# Reshaping a minibinder against a Sphingobacterium TPM domain

The surface we are looking at today belongs to a TPM domain-containing protein from Sphingobacterium. It spans helices, a strand and neighbouring loops, mixing hydrophobic side chains with charged ones. An 88-residue minibinder covered it, mainly with its second and third helices.

Here is the target: MDIFSTEEQDRIVHAISVAEAKTSGEIRLVIDKKLKASSAMEAAVAYFEKLEMHKTGLNNGVLIYMAMDDHEFAMIGDRGLDTKLEANFWDETRELMISFFRRDDIVQGLIEGIHHIGDQLQRYFPRGVDDVNELPNDIYFGNLHERPVKKGHE

And here is the starting binder: SLEEDIEELRELAEELEKEGPGSQLVQLAKALLEGIEKMDPSKIDFYKKMIDVIKLYIEDIENPSRKEIAERFLEVAERFIERLKEAQ

Predicted starting complex, target first:
Amino acid sequence: MDIFSTEEQDRIVHAISVAEAKTSGEIRLVIDKKLKASSAMEAAVAYFEKLEMHKTGLNNGVLIYMAMDDHEFAMIGDRGLDTKLEANFWDETRELMISFFRRDDIVQGLIEGIHHIGDQLQRYFPRGVDDVNELPNDIYFGNLHERPVKKGHE
Amino acid sequence: SLEEDIEELRELAEELEKEGPGSQLVQLAKALLEGIEKMDPSKIDFYKKMIDVIKLYIEDIENPSRKEIAERFLEVAERFIERLKEAQ
């Protein structure tokens, strides 16, 4: 992984695994080196469609996108989750993560955002027996945590 | 004109926010508008993808007035994209 050390990747993958263990929802982190879209949200939407994040059975997928060189990021929560959240949840989560990013602690900012999202996913979509085949996606995120799949932003 | 479309989108986004500030729909609509305001034809594929995703959130709107506003927002955004392509 060119952007994060092995130890940093392990911390992020662990945070995703912990959050997903509590929920039937899915969390995906997509990292680009450089932003090619007009905004991080536009890039996040492109990855959301590419990774078919809207195709979970409960519409409870969450994508976190970050463009490292541009210092921009965005989050997309699918309709199943978004309709249940307090109105200010996304803004509060963004401010939490930014507080770490301003201190140049990118990894911890991602981890805190993942925990915050995971808590809401657990609240509304607690893990159940119907999660069996979705668990490999958690491991799959760990294997792809440092490589955007399409466009690559090489 | 392209500028008139942008102003209409701003007004529609403001109406959407009044009934659901902070929602994912509003954040997506604002992000699309931000991109559109740059008037960059090379980003049209991104604008179209944004529209496709926003459509998913519109399907679940229960309030008919809010749904009409959101559908109009997409109609104007699509019209903007058509005009942007022609202005090339």

Every structure and every verdict on binding here was computed, and none was measured. Each round altered the working design, meaning the best binder so far, and was judged against it.

## Round 1: L28W + F46Y

L28W + F46Y was predicted to impair binding severely. The binder's Leu28, in helix 2, had rested on target Met41, and its Phe46, in helix 3, on target Ala37 and Ala46. Afterwards, no reliable bound arrangement emerged. Tryptophan may have been too bulky, but the pair could not be separated here. We kept the starting design.

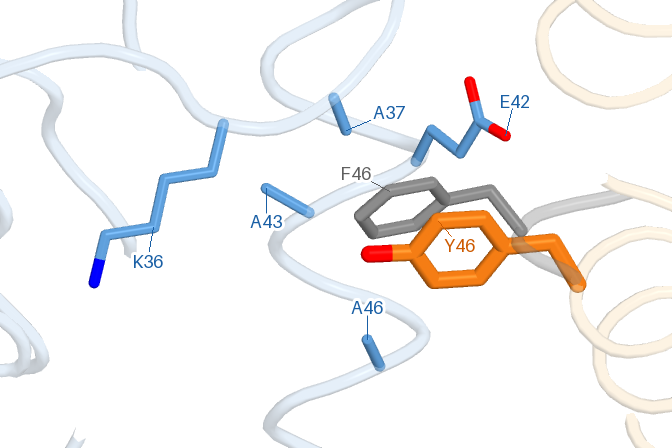
F46Y near target Lys36, Ala37, Glu42 and Ala46, with the old side chain gray, the new one orange and target residues blue. Only one of the repeated predictions is pictured each time, with dashes for its possible hydrogen bonds; the text counts only contacts that most of the models share.

## Round 2: V53M

With V53M, computed binding went up sharply. In the binder's helix 3, valine had touched target Val45 and Glu49. Methionine kept Val45 and reached the target's Phe48 and Ile76. A longer, flexible side chain probably filled hydrophobic space that valine left open. This became the working design.

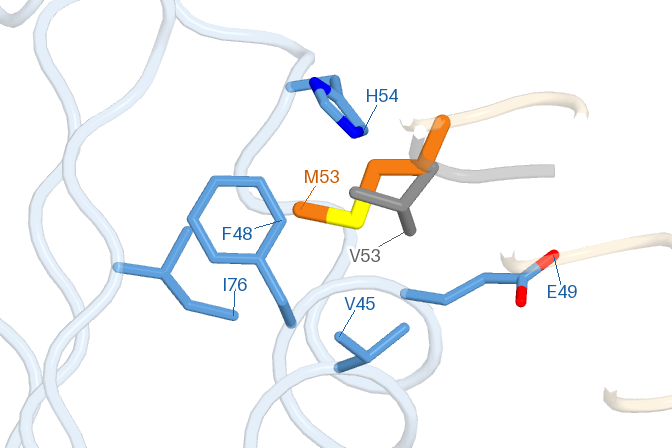
V53M among target Val45, Phe48, Glu49 and Ile76.

## Round 3: F46L + D60W

F46L + D60W left computed binding about where it was. The binder's Leu46 touched target Ala37 in place of Glu42, Val45 and Ala46. In the loop beyond binder helix 3, Trp60 exchanged aspartate's contact with target Thr83 for Asn59, Arg79 and Gly80. Either both sites were tolerant or the effects cancelled. Neither change was kept.

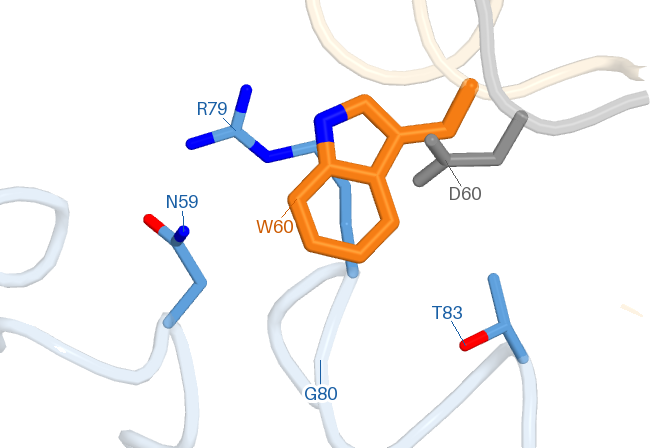
D60W beside target Asn59, Arg79, Gly80 and Thr83.

## Round 4: Q27R + D60E

Q27R + D60E was predicted to be harmless, with no real gain. Gln27, in binder helix 2, had only grazed the target. Arginine lay against target Met41 and Trp90 and hydrogen-bonded to the Met75 backbone, while binder Glu60 touched target Arg79 instead of Thr83. Extra contacts brought no net benefit, and the working design stood.

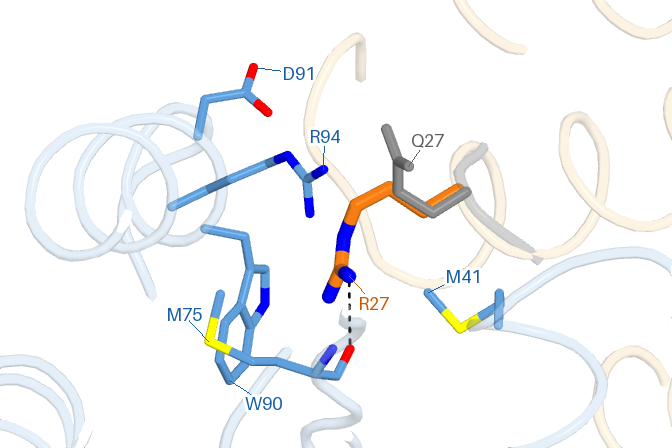
Q27R near target Met41, Met75, Trp90 and Arg94.

## Round 5: Q24T

Q24T was predicted to diminish binding. From binder helix 2, glutamine had hydrogen-bonded to the backbone of target Met75 and Gly77, and leaned on Ile76 and Asp82. Threonine lost the Met75 bond but added bonds to Asp82 and Trp90, so the contacts alone don't explain the decline. Perhaps its short, branched shape fitted less well. Glutamine stayed.

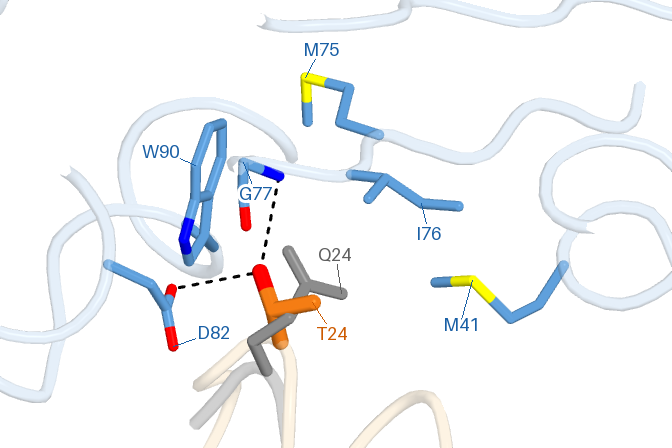
Q24T beside target Met75, Ile76, Gly77, Asp82 and Trp90.

## Round 6: F46Y

On its own, F46Y made little difference to computed binding. The binder's ring still met target Glu42 and Ala46, and traded Val45 for Ala37. The added hydroxyl seemed easily accommodated, so we did not gain or lose much, and the change was set aside. This also cast suspicion on L28W in round 1, although the background differed.

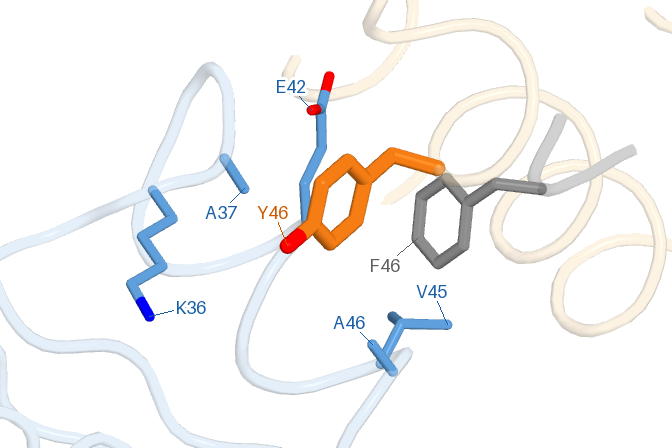
F46Y among target Ala37, Glu42, Val45 and Ala46.

## Round 7: K49P + M53E

Computed binding went down with K49P + M53E. In binder helix 3, proline touched target Ala46 where lysine had touched Glu49. Binder Glu53 gained a hydrogen bond to target His54, but lost Phe48 and brought a negative charge near Asp78. A strained helix or a charge in hydrophobic surroundings could each account for this. Both changes were dropped.

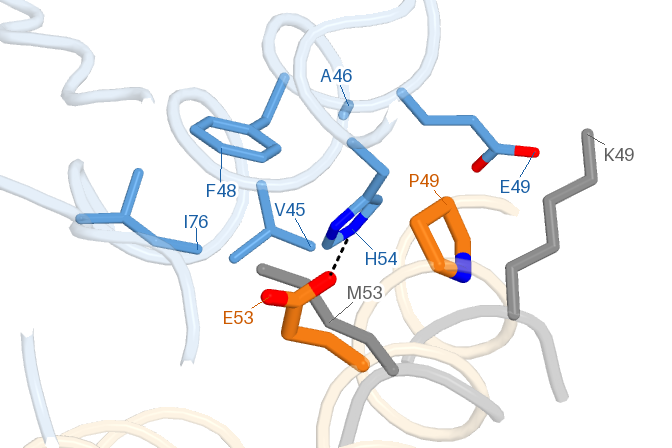
K49P + M53E facing target Val45, Ala46, Phe48, Glu49, His54 and Ile76.

## Round 8: A31M + K49Y

A31M + K49Y was predicted to be very harmful. Binder position 31, in helix 2, extended its reach from target Met41 to Glu42 and Val45, and binder Tyr49 added Val45 too. Meanwhile, the binder's Leu28 lost target Met41, and its Met50 lost Val45. The larger side chains may have crowded out established packing, so neither went forward.

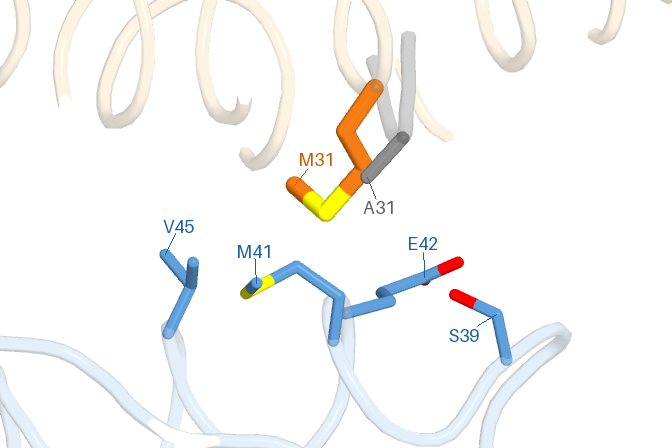
A31M against target Met41, Glu42 and Val45.

## Round 9: Q24Y

Q24Y sent computed binding down steeply. The binder's tyrosine lay against target Ile76, Asp78 and Arg79, without glutamine's hydrogen bonds to the Met75 and Gly77 backbone. Binder Met53 also lost target Ile76, and binder Tyr57 lost its bond to Gly77. The ring apparently disturbed the whole neighbourhood, and we kept glutamine.

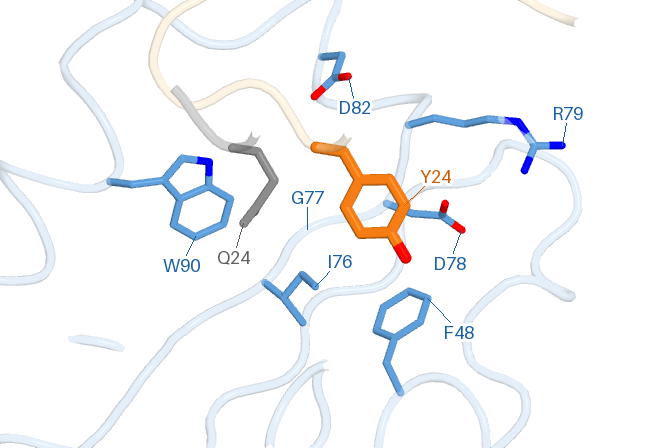
Q24Y near target Ile76, Gly77, Asp78, Arg79 and Asp82.

## Round 10: Y57E + E59W

Y57E + E59W was predicted to diminish binding greatly. Late in binder helix 3, Tyr57 had bonded to the target's Gly77 backbone and covered Asp78, Arg79 and Asp82. Glutamate gave that up and put a like charge near Asp82. Binder Trp59 merely touched target Arg79, where Glu59 had formed a salt bridge. Both plausibly hurt, and both were discarded.

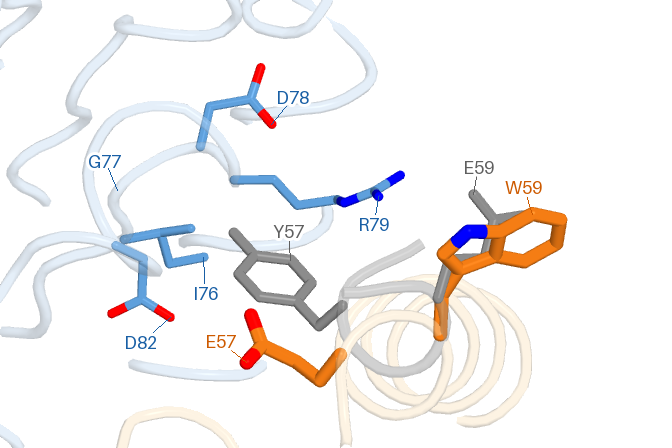
Y57E + E59W beside target Gly77, Asp78, Arg79 and Asp82.

## Round 11: K43Y + F46Y

K43Y + F46Y was predicted to improve binding. Early in binder helix 3, Lys43 had made a hydrogen bond to target Ser38 and a salt bridge with Glu42. Tyrosine instead lay against Ala37 and Ser38, while binder Tyr46 covered target Lys36, Ala37, Glu42 and Ala46. Since F46Y alone had been neutral, the gain probably came from Tyr43 or from the rings together, suggesting that this loop suited a flat partner. Both joined the working design.

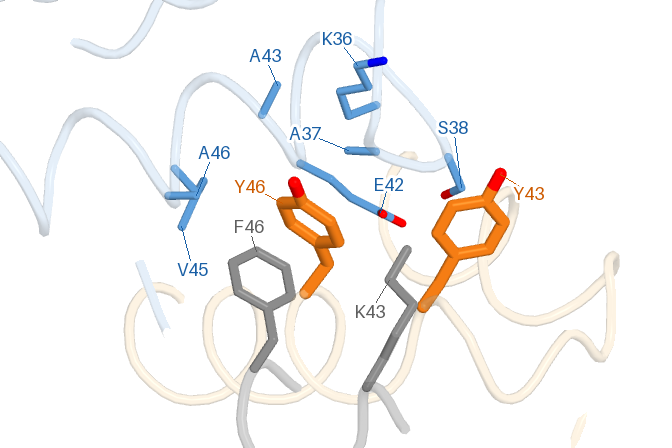
K43Y + F46Y along target Lys36, Ala37, Ser38, Glu42 and Ala46.

## Round 12: Y47P

Y47P was predicted to impair binding badly. The binder's Tyr47 had rested on target Glu42. Proline made no lasting contact, and binder Tyr43 came away from target Ala37. Losing the ring may have removed support for its neighbours, and proline may also have distorted helix 3. Tyrosine remained.

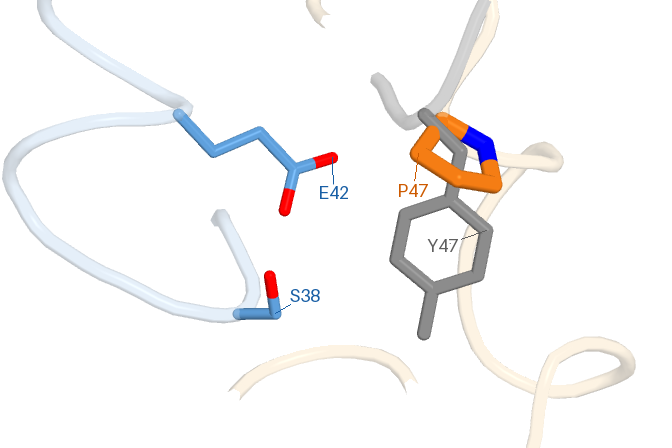
Y47P near target Ser38 and Glu42.

## Round 13: Q24L

For Q24L, computed binding went down. The binder's leucine touched target Gly77, Asp82 and Trp90, but lost the Ile76 contact and could not supply glutamine's hydrogen bond to the Gly77 backbone. Taken with threonine and tyrosine, this suggested a site wanting both a slender reach and a polar tip. The change was dropped.

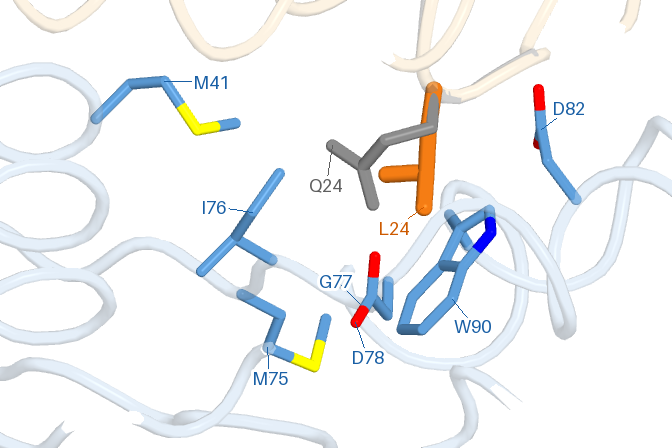
Q24L among target Ile76, Gly77, Asp82 and Trp90.

## Round 14: Y47N + D60G

A large fall in computed binding followed Y47N + D60G. Binder Asn47 left target Glu42, and the binder's Tyr43 and Tyr46 both lost target Ala37. Glycine at binder position 60 gave up a salt bridge with target Arg79. Earlier tolerance at 60 and the echo of round 12 pointed toward the missing ring, without isolating it. We kept neither.

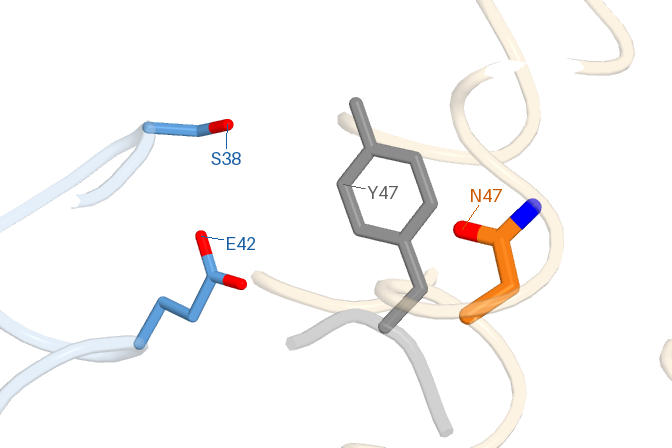
Y47N near target Ser38 and Glu42.

## Round 15: M50K

M50K was predicted to be severely harmful. Met50, in the middle of binder helix 3, had nestled against target Met41, Glu42 and Val45. With lysine, the complex could not be modelled with confidence. Burying a charge against that largely hydrophobic patch was probably too costly, even with Glu42 nearby. Methionine stayed.

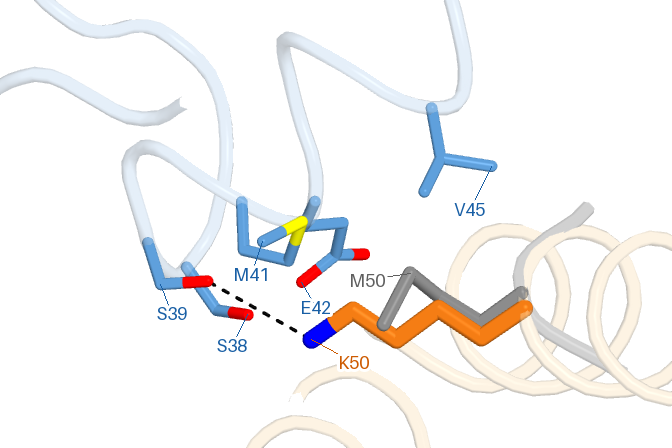
M50K facing target Met41, Glu42 and Val45.

## Round 16: L56R + Y57H

L56R + Y57H was predicted to boost binding. Binder Leu56 had touched target Arg79 and bonded to it through the backbone. Arginine formed a salt bridge with target Asp78 and a hydrogen bond to Asn59, despite the like charge of Arg79 nearby. Binder His57 preserved tyrosine's bond to the target's Gly77 backbone and added one to Asp82. The pair seemed to match these acidic residues better, though neither change could claim the credit alone. Both entered the working design.

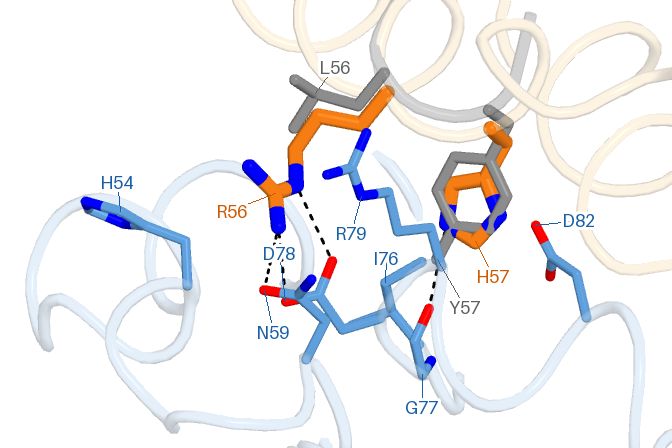
L56R + Y57H beside target Asn59, Gly77, Asp78, Arg79 and Asp82.

## Round 17: Y43F

Y43F was predicted to leave binding essentially unchanged. The binder's phenylalanine lay against target Ala37 and Ser38 just as tyrosine had, which suggested that the ring did the work and the hydroxyl was dispensable. With nothing gained, tyrosine was retained.

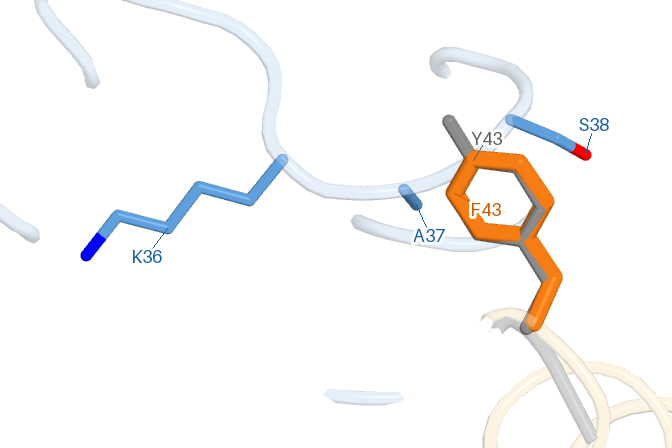
Y43F against target Lys36, Ala37 and Ser38.

## Round 18: Q27A + M53W

Q27A + M53W was predicted to impair binding. Alanine at binder position 27 removed a hydrogen bond to target Arg94. Binder Trp53 kept methionine's partners and spread onto target Gly77 and Asp78, while binder Leu28 lost target Ile76. Crowding, the missing bond or both could have been responsible. Neither change was kept.

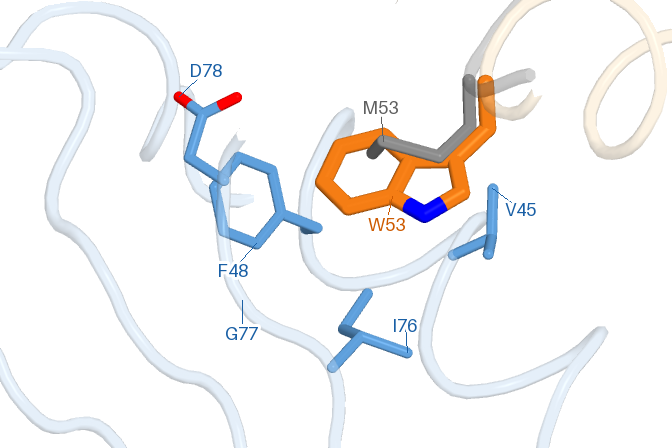
M53W among target Val45, Phe48, Ile76, Gly77 and Asp78.

## The best design

The best design overall came from round 16 and carried K43Y + F46Y + V53M + L56R + Y57H. Its predicted binding was far better than the starting binder's, and its interface was modelled with confidence.

Here is its sequence: SLEEDIEELRELAEELEKEGPGSQLVQLAKALLEGIEKMDPSYIDYYKKMIDMIKRHIEDIENPSRKEIAERFLEVAERFIERLKEAQ

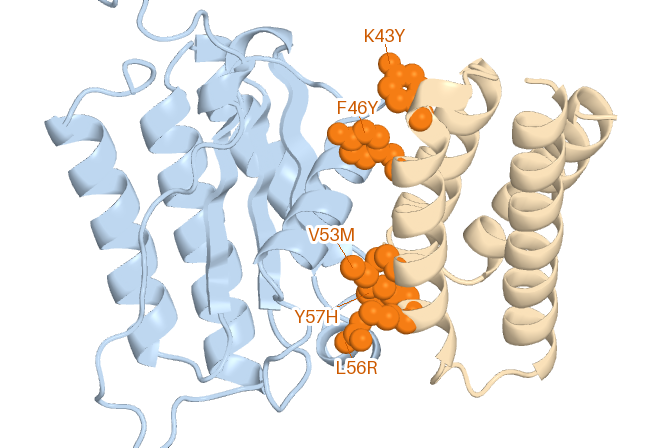
The final complex, with the target pale blue, the binder pale orange and the side chains that differ from the start as orange spheres.

## What this target wants

So, what should you take away? At the centre, the predictions favored flexible hydrophobic side chains: binder Met50 against target Met41 and Val45, and binder Met53 reaching Val45, Phe48 and Ile76. The binder's Leu28 and small Ala31 completed the cover over target Met41. Designs that put charge at 50 or 53, or more bulk at 28, 31 or 53, fared worse, although most carried a second change.

At one edge, the predictions favored aromatic rings at binder positions 43, 46 and 47, over the target's Lys36 to Ser38 loop and Glu42. Tyrosine or phenylalanine served at 43, position 46 was forgiving, and both designs lacking Tyr47 suffered heavily.

At the other edge, they favored well-placed polar groups. Binder Gln24 beat every replacement tried, and both it and His57 bonded to the target's Gly77 backbone. The binder's Arg56 and His57 together met target Asp78 and Asp82, while its Glu59 paired with target Arg79. Binder position 60 seemed to allow some freedom.

Finally, the predictions argued against proline within binder helix 3, acidic groups facing target Asp78 or Asp82, and larger side chains whose new contacts come at their neighbours' expense.